# Edits to a minibinder against an Opitutae SET domain-containing protein

Target, a SET domain-containing protein from an Opitutae bacterium: MSTWDVTTRPSAISGQGLFATRAFYPSEIIVPYLGKVLTSRPVKSSESSATYILEIKPGLWIDGSDTENPARSANHSCEPTAELVMNETENFANLRASSHILSGDEITFDYGFSLSESLFNPCTCGKMSCAGKIIAEPLRPALRRHLRFIRRRD

Starting minibinder, 67 residues: MNDYIRAGRREATPAQAEAAVEAVEELDELRAELGQGPLTQDERVRLLDLAINDPDEVRDFVERLLR

The two are predicted to dock like this:
Amino acid sequence: MSTWDVTTRPSAISGQGLFATRAFYPSEIIVPYLGKVLTSRPVKSSESSATYILEIKPGLWIDGSDTENPARSANHSCEPTAELVMNETENFANLRASSHILSGDEITFDYGFSLSESLFNPCTCGKMSCAGKIIAEPLRPALRRHLRFIRRRD
Amino acid sequence: MNDYIRAGRREATPAQAEAAVEAVEELDELRAELGQGPLTQDERVRLLDLAINDPDEVRDFVERLLR
């Protein structure tokens, strides 16, 4: 049995996903986001590198790529079931349920990508409100405007 | 370009993002009027990033793209 009430398995969203093995209620902590703390700006060296770098605050990152990170496989969704909650004083992060999660449900969160980052990162979450790119929810209107503009210019 | 999970922290405001998109649109339109091609994706990404993070650099970047 695992230490955490989650499991990793193939996802309809992308690759592997994180799934609940029990119910979680809104505001309940699901798992921590674990990894090596970095104080130098990490550099992504290839397209094949999965995004596991979490920016806690200016000048501080967590590299969550190690398999010891129970949150490692959680996918982005435009209609997420959880949120990543950061403590900048103690420099840690947790996945917290933002809705009622049933056993067997996929645990997802909003990665919070910027407008420029989103242009290289398609989203396949399959939700009705999907923006088509991985992007912070408040920035979706700007992204939609930009995508409409560049399509007309093609 | 480095993609970091921010989970809603340190992202541009919606207003800043809209203004950055407007800047790209205006430059693309002006280039078309001058008989130049549309901006590449890399140029658009760079302008979006500059407009939000280094607005003082936007004028010089735009001037180089207009010729």
């Amino acid at each position: 049995m695992s230490t955490w009430d989650v499991t990793t398995r193939p996802s309809a969203i992308s690759g592997q996903g994180l799934f609940a093995t029990r119910a979680f209620y809104p505001s309940e902590i699901i798992v921590p986001y674990l990894g090596k703390v970095l104080t130098s700006r990490p550099v992504k060296s290839s397209e094949s590198s999965a995004t596991y770098i979490l920016e806690i605050k200016p000048g501080l990152w967590i590299d969550g790529s190690d398999t010891e990170n129970p949150a490692r496989s959680a996918n982005h969704s435009c209609e997420p079931t959880a949120e990543l909650v950061m403590n900048e004083t103690e420099n840690f992060a947790n996945l917290r349920a933002s809705s009622h999660i049933l056993s067997g449900d996929e645990i997802t969160f909003d990665y919070g990508f910027s407008l420029s980052e989103s242009l290289f990162n398609p989203c396949t979450c399959g939700k009705m409100s999907c923006a088509g790119k991985i992007i912070a929810e408040p920035l979706r209107p700007a992204l939609r405007r930009h995508l409409r503009f560049i399509r007309r210019r093609d | 370009m480095n993609d970091y999970i921010r989970a809603g922290r340190r992202e541009a405001t919606p207003a800043q993002a809209e203004a950055a998109v407007e800047a790209v649109e205006e430059l693309d339109e002006l280039r078309a009027e001058l008989g130049q091609g549309p901006l590449t994706q890399d140029e658009r990404v760079r302008l979006l990033d500059l407009a939000i993070n280094d607005p003082d650099e936007v004028r010089d970047f735009v001037e180089r793209l207009l010729r």

The site has two parts. The binder's N-terminal loop forms backbone hydrogen bonds with target Ile53, Glu55 and Tyr111, while its first two helices rest on a helical target surface that includes Leu115, Phe120, Ala142, Arg145, His146 and Phe149. Every structure here is predicted, and every outcome comes from those predictions rather than from measurement.

## E22W

E22W scores far below the starting design. Binder Glu22, in helix 1, only grazes target Arg145, and the tryptophan candidate cannot be placed reliably. An acid may suit that positive neighbor better than a bulky ring does.

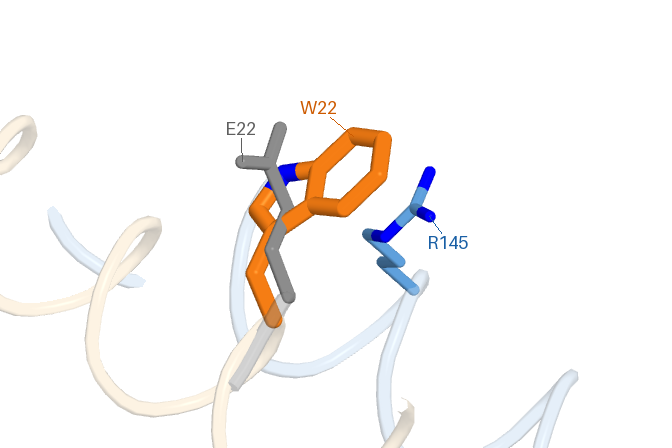
E22W beside target Arg145, with the old side chain gray, the new one orange and the target blue. Throughout, dashed lines are the polar contacts of just the one model drawn; a bond that most other predictions lack is treated as absent in the text.

## E11L+V21I

The calculation strongly disfavors E11L+V21I. Binder loop residue Glu11 has only marginal contacts, whereas Val21, in helix 1, sits against target Ala142, Arg145 and His146. Isoleucine might crowd this spot, but no dependable complex emerges and neither edit is isolated.

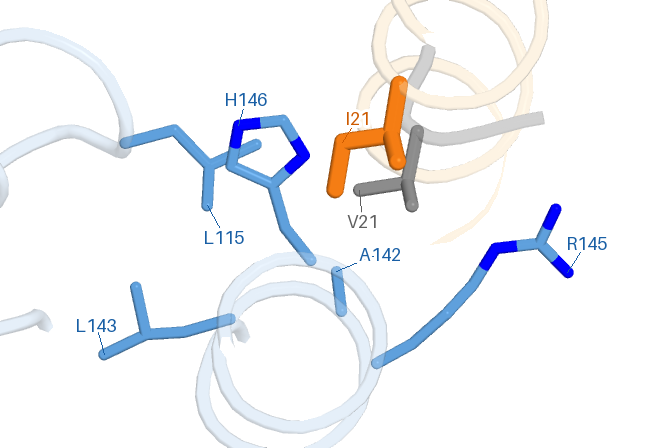
V21I among target Leu115, Ala142, Leu143, Arg145 and His146.

## A20I

A20I also scores far below the start. Binder Ala20, in helix 1, has no consistent target partner, yet isoleucine leaves the binder's placement uncertain. The contacts do not explain this.

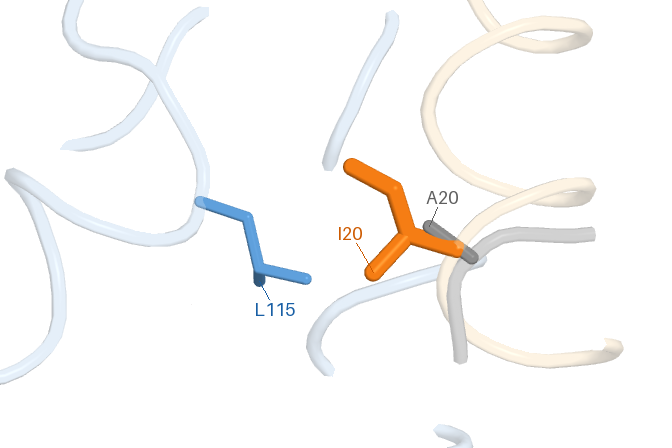
A20I with target Leu115.

## A7L+P38G

A7L+P38G is disfavored relative to the start. Binder Ala7 touches target Leu84 and pairs its backbone with Tyr111. Leucine contacts both and adds target Leu54, but loses the hydrogen bond, suggesting that bulk displaces the loop. In a later binder loop, Gly38 gives up proline's faint contact with target Arg153 and may add unhelpful flexibility.

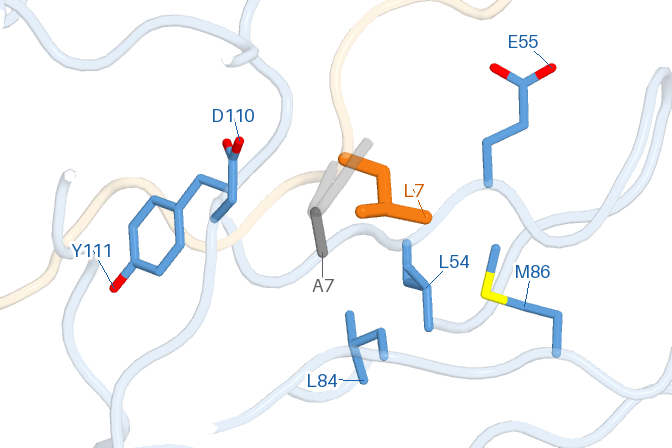
A7L near target Leu54, Leu84 and Tyr111, with the old binder superimposed on the new pose.

## P14W+R44F

With P14W+R44F, the candidate falls far below the start. Binder Pro14, in helix 1, rests on target Pro138, and binder Arg44, in helix 2, lies against target His146 and Ile150. Either aromatic replacement could be too bulky, though no trustworthy pose is available to tell.

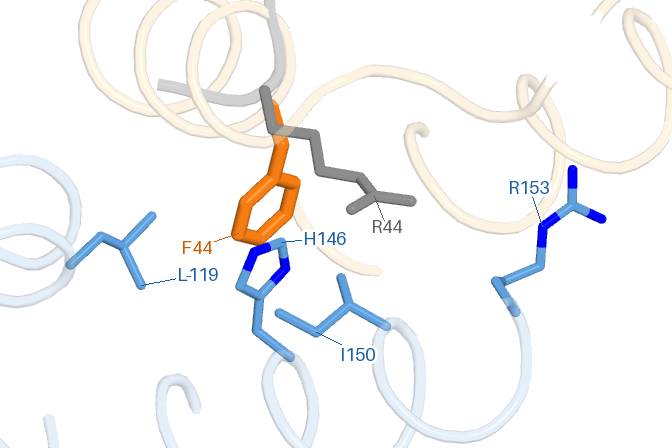
R44F superimposed on the earlier design's pose, near target Leu119, His146, Ile150 and Arg153.

## Q36K

Q36K scores about level with the start and is not retained. Neither glutamine nor lysine at this binder loop position steadily engages the target, which probably explains why the added charge matters little.

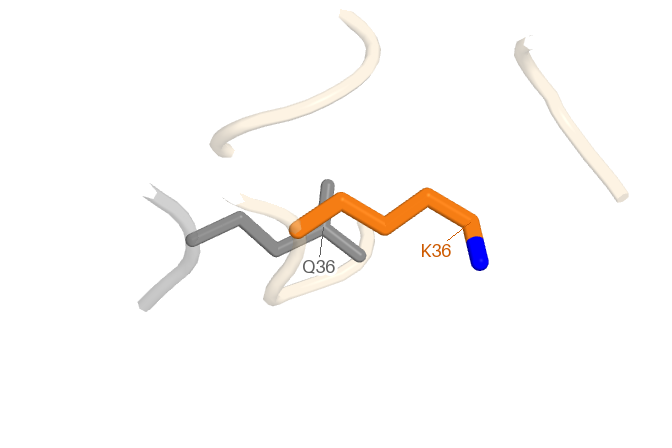
Q36K, with no target residue near enough to draw.

## D3L+R44L

The calculation disfavors D3L+R44L against the start. Binder Asp3 forms a salt bridge with target Lys44 and a hydrogen bond with Asn121, neither of which a leucine side chain can supply. Binder Leu44 scarcely reaches target His146 and Ile150, and binder Ala7 loses its backbone bond to target Tyr111. Either edit could be responsible for the decline.

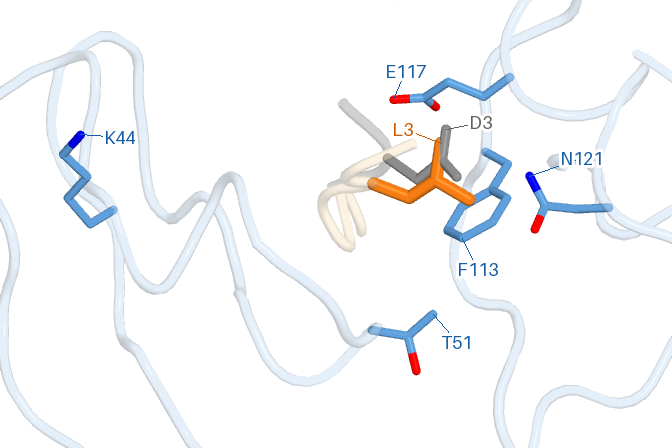
D3L with target Lys44, Thr51, Phe113, Glu117 and Asn121.

## Y4I+E25D

Y4I+E25D scores below the start. Binder Ile4 keeps contact with target Ile53 but lacks tyrosine's hydrogen bond to the Pro42 backbone. In helix 1, the shorter Asp25 still touches target Phe149 but loses the salt bridge to Arg145. Both polar losses plausibly contribute.

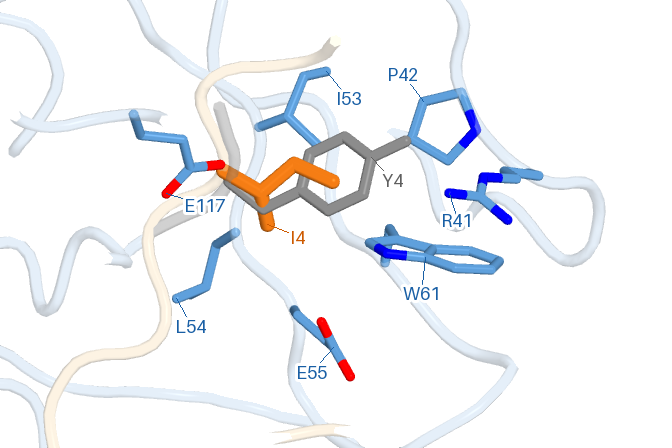
Y4I with target Pro42, Ile53, Glu55 and Trp61.

## R10P

R10P is favored over the start and becomes the best design so far. Binder Arg10 contacts target Glu55, Lys57 and Pro58, forming a salt bridge with the first; proline instead meets target Ala136. A stiffer loop with a new nonpolar contact may outweigh the lost ion pair.

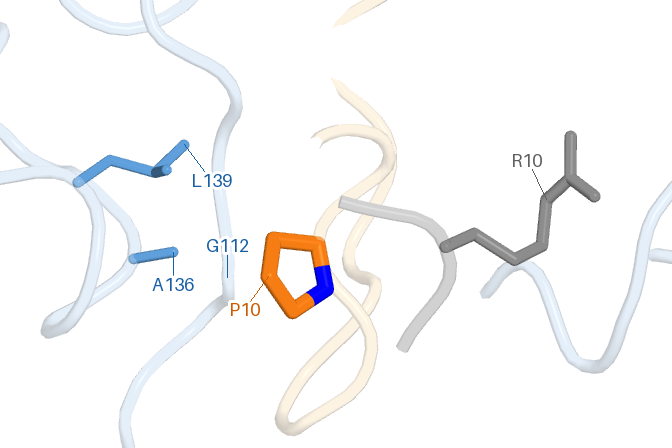
R10P near target Gly112, Ala136 and Leu139, with the old binder superimposed on the new pose.

## E25Y+V45Y

E25Y+V45Y scores below the R10P design. Binder Tyr25 stays against target Phe149 but cannot form a salt bridge with Arg145. In helix 2, Tyr45 keeps target Phe120 while exchanging Leu119 for Ser116. The cost could lie in the lost charge, poorer hydrophobic packing or both.

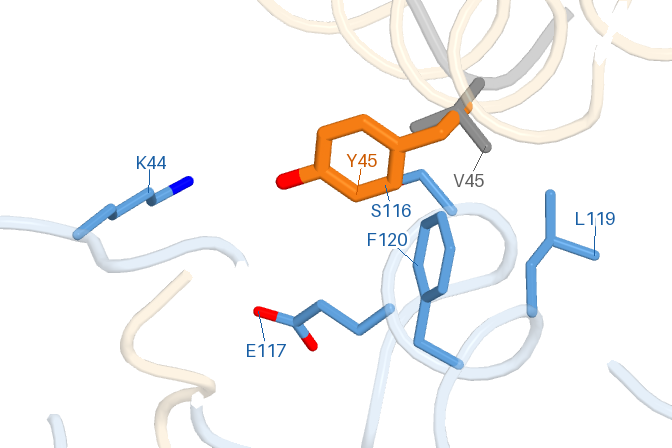
V45Y with target Ser116, Leu119 and Phe120.

## Y4N+E11I

Compared with the R10P design, Y4N+E11I is disfavored. Binder Tyr4 lies against target Arg41, Pro42, Ile53 and Trp61, whereas asparagine touches Ala50 and hydrogen-bonds to Tyr52 in a shifted pose. Binder Ile11 loses glutamate's contact with target Ser114. Together, the edits appear to unseat the loop.

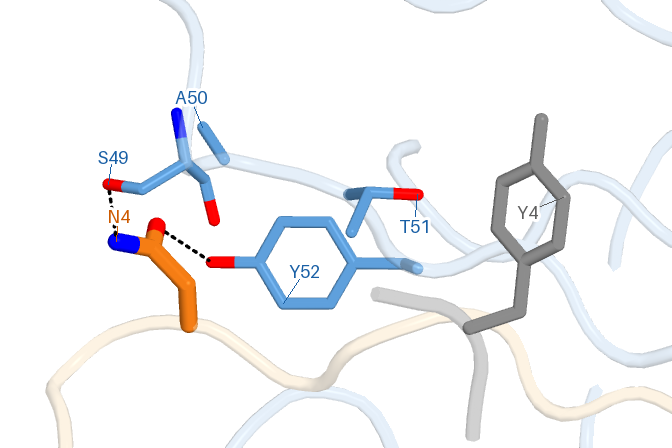
Y4N near target Ala50 and Tyr52, with the old binder superimposed on the new pose.

## E18W+L48Y

E18W+L48Y scores far below the best design so far. In helix 1, Trp18 covers target Pro141, Ala142 and Arg145 but forfeits the Arg145 salt bridge. In helix 2, Tyr48 retains leucine's contacts with target Leu115 and His146, adding Leu119 and a hydrogen bond to His146. These contacts do not readily explain so large a decline; the rings may be hard to accommodate.

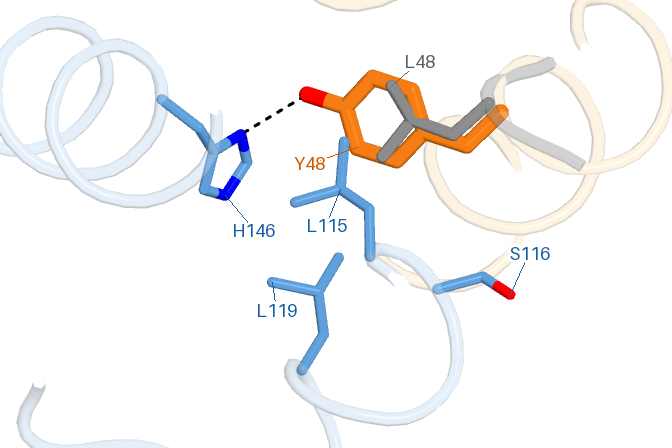
L48Y with target Leu115, Ser116, Leu119 and His146.

## L48H

L48H is strongly disfavored against the R10P design. Binder Leu48 nestles against target Leu115 and His146, and histidine yields no reliable complex. A preference for an aliphatic side chain over a polar ring would fit both this candidate and the one containing Tyr48.

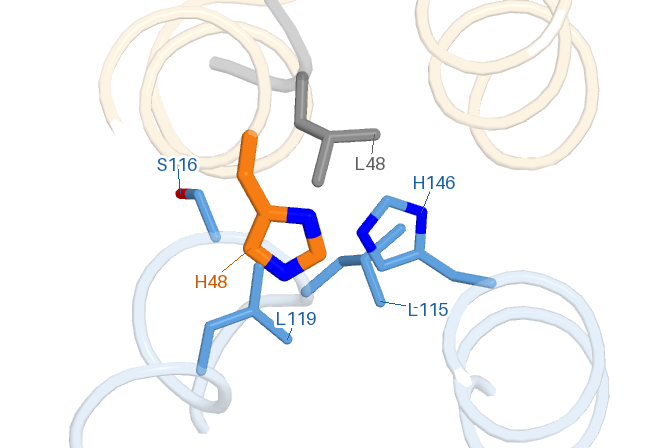
L48H superimposed on the earlier design's pose, near target Leu115, Leu119 and His146.

## D3N+R44M

The calculation favors D3N+R44M over the best design so far, and both edits join R10P. Binder Asn3 preserves contact with target Phe113 and the hydrogen bond to Asn121 while removing a negative charge beside Glu117. Binder Met44 keeps target His146 and Ile150 and adds packing against Arg153, although arginine's salt bridge to target Asp154 disappears. Reduced repulsion and a long, flexible nonpolar chain may both help, but their effects cannot be separated.

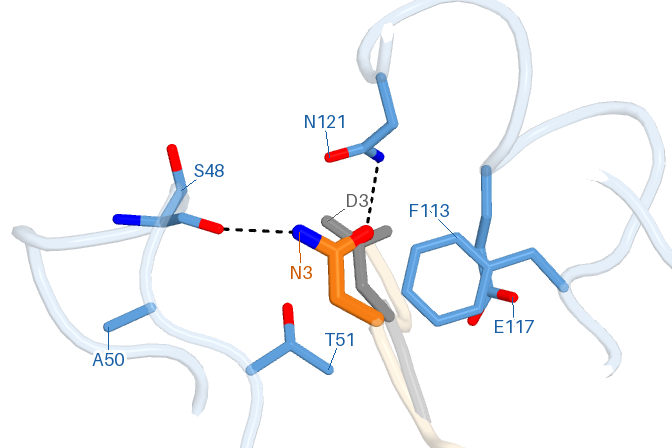
D3N with target Thr51, Phe113, Glu117 and Asn121.

## E11D+E18V

E11D+E18V scores above the D3N+R10P+R44M design, and both edits are carried forward. The shorter binder Asp11 still touches target Ser114 but no longer holds its charge close to Glu117. Binder Val18 trades a salt bridge with target Arg145 for contact with Ala142. The gain may reflect less repulsion, compact nonpolar packing or both.

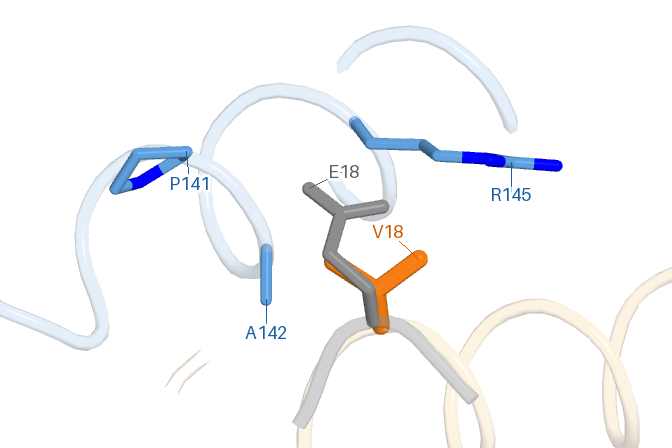
E18V with target Pro141, Ala142 and Arg145.

## E25S

E25S scores below the best design so far. Binder Ser25 maintains contact with target Phe149 but loses the salt bridge to Arg145, and binder Leu48 loses target His146. This single edit suggests that glutamate's charge and reach both matter, consistent with the aspartate and tyrosine candidates.

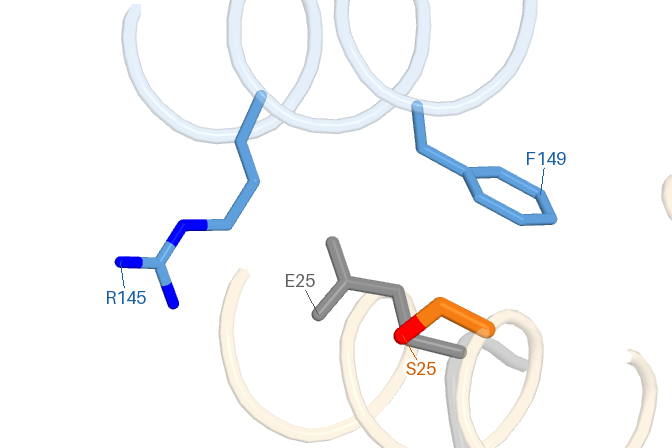
E25S with target Arg145 and Phe149.

## D3N+R10P+E11D+E18V+R44M

The best design overall combines these five edits, scores far above the start and has a confidently predicted interface.

Final sequence: MNNYIRAGRPDATPAQAVAAVEAVEELDELRAELGQGPLTQDEMVRLLDLAINDPDEVRDFVERLLR

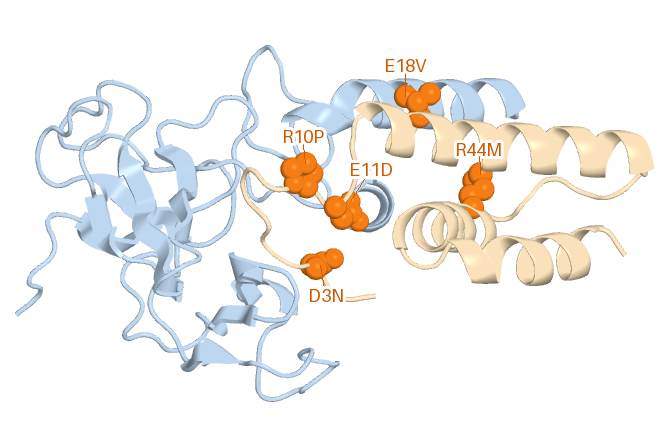
The final complex, with the target pale blue, the binder pale orange and side chains that differ from the start as orange spheres.

## What the predictions favor

The predictions favor a binder loop that pairs through the backbones of Ile5 and Ala7 with target Ile53, Glu55 and Tyr111. Tyrosine at binder position 4 supplies packing and a hydrogen bond, while position 7 appears best kept small. Binder Arg6 pairs with target Glu55 and Glu117, and binder Arg9 with target Glu88, though neither arginine is varied. Proline at position 10 is the only gain isolated by a single edit. Binder Asn3 and Asp11, each favored within a pair, keep negative charge away from target Glu117.

On the helical surface, the favored binder presents nonpolar, nonaromatic side chains: Pro14, Val18, Val21, Met44, Val45 and Leu48. Acids border them, with binder Glu22 and Glu25 pairing with target Arg145, and binder Asp28 with target Arg153.

The predictions argue against replacing binder Glu25, stripping the hydrogen-bonding groups from positions 3 and 4, enlarging Ala20 or adding aromatic rings to the contacting helices, although several of these cautions rest on paired edits.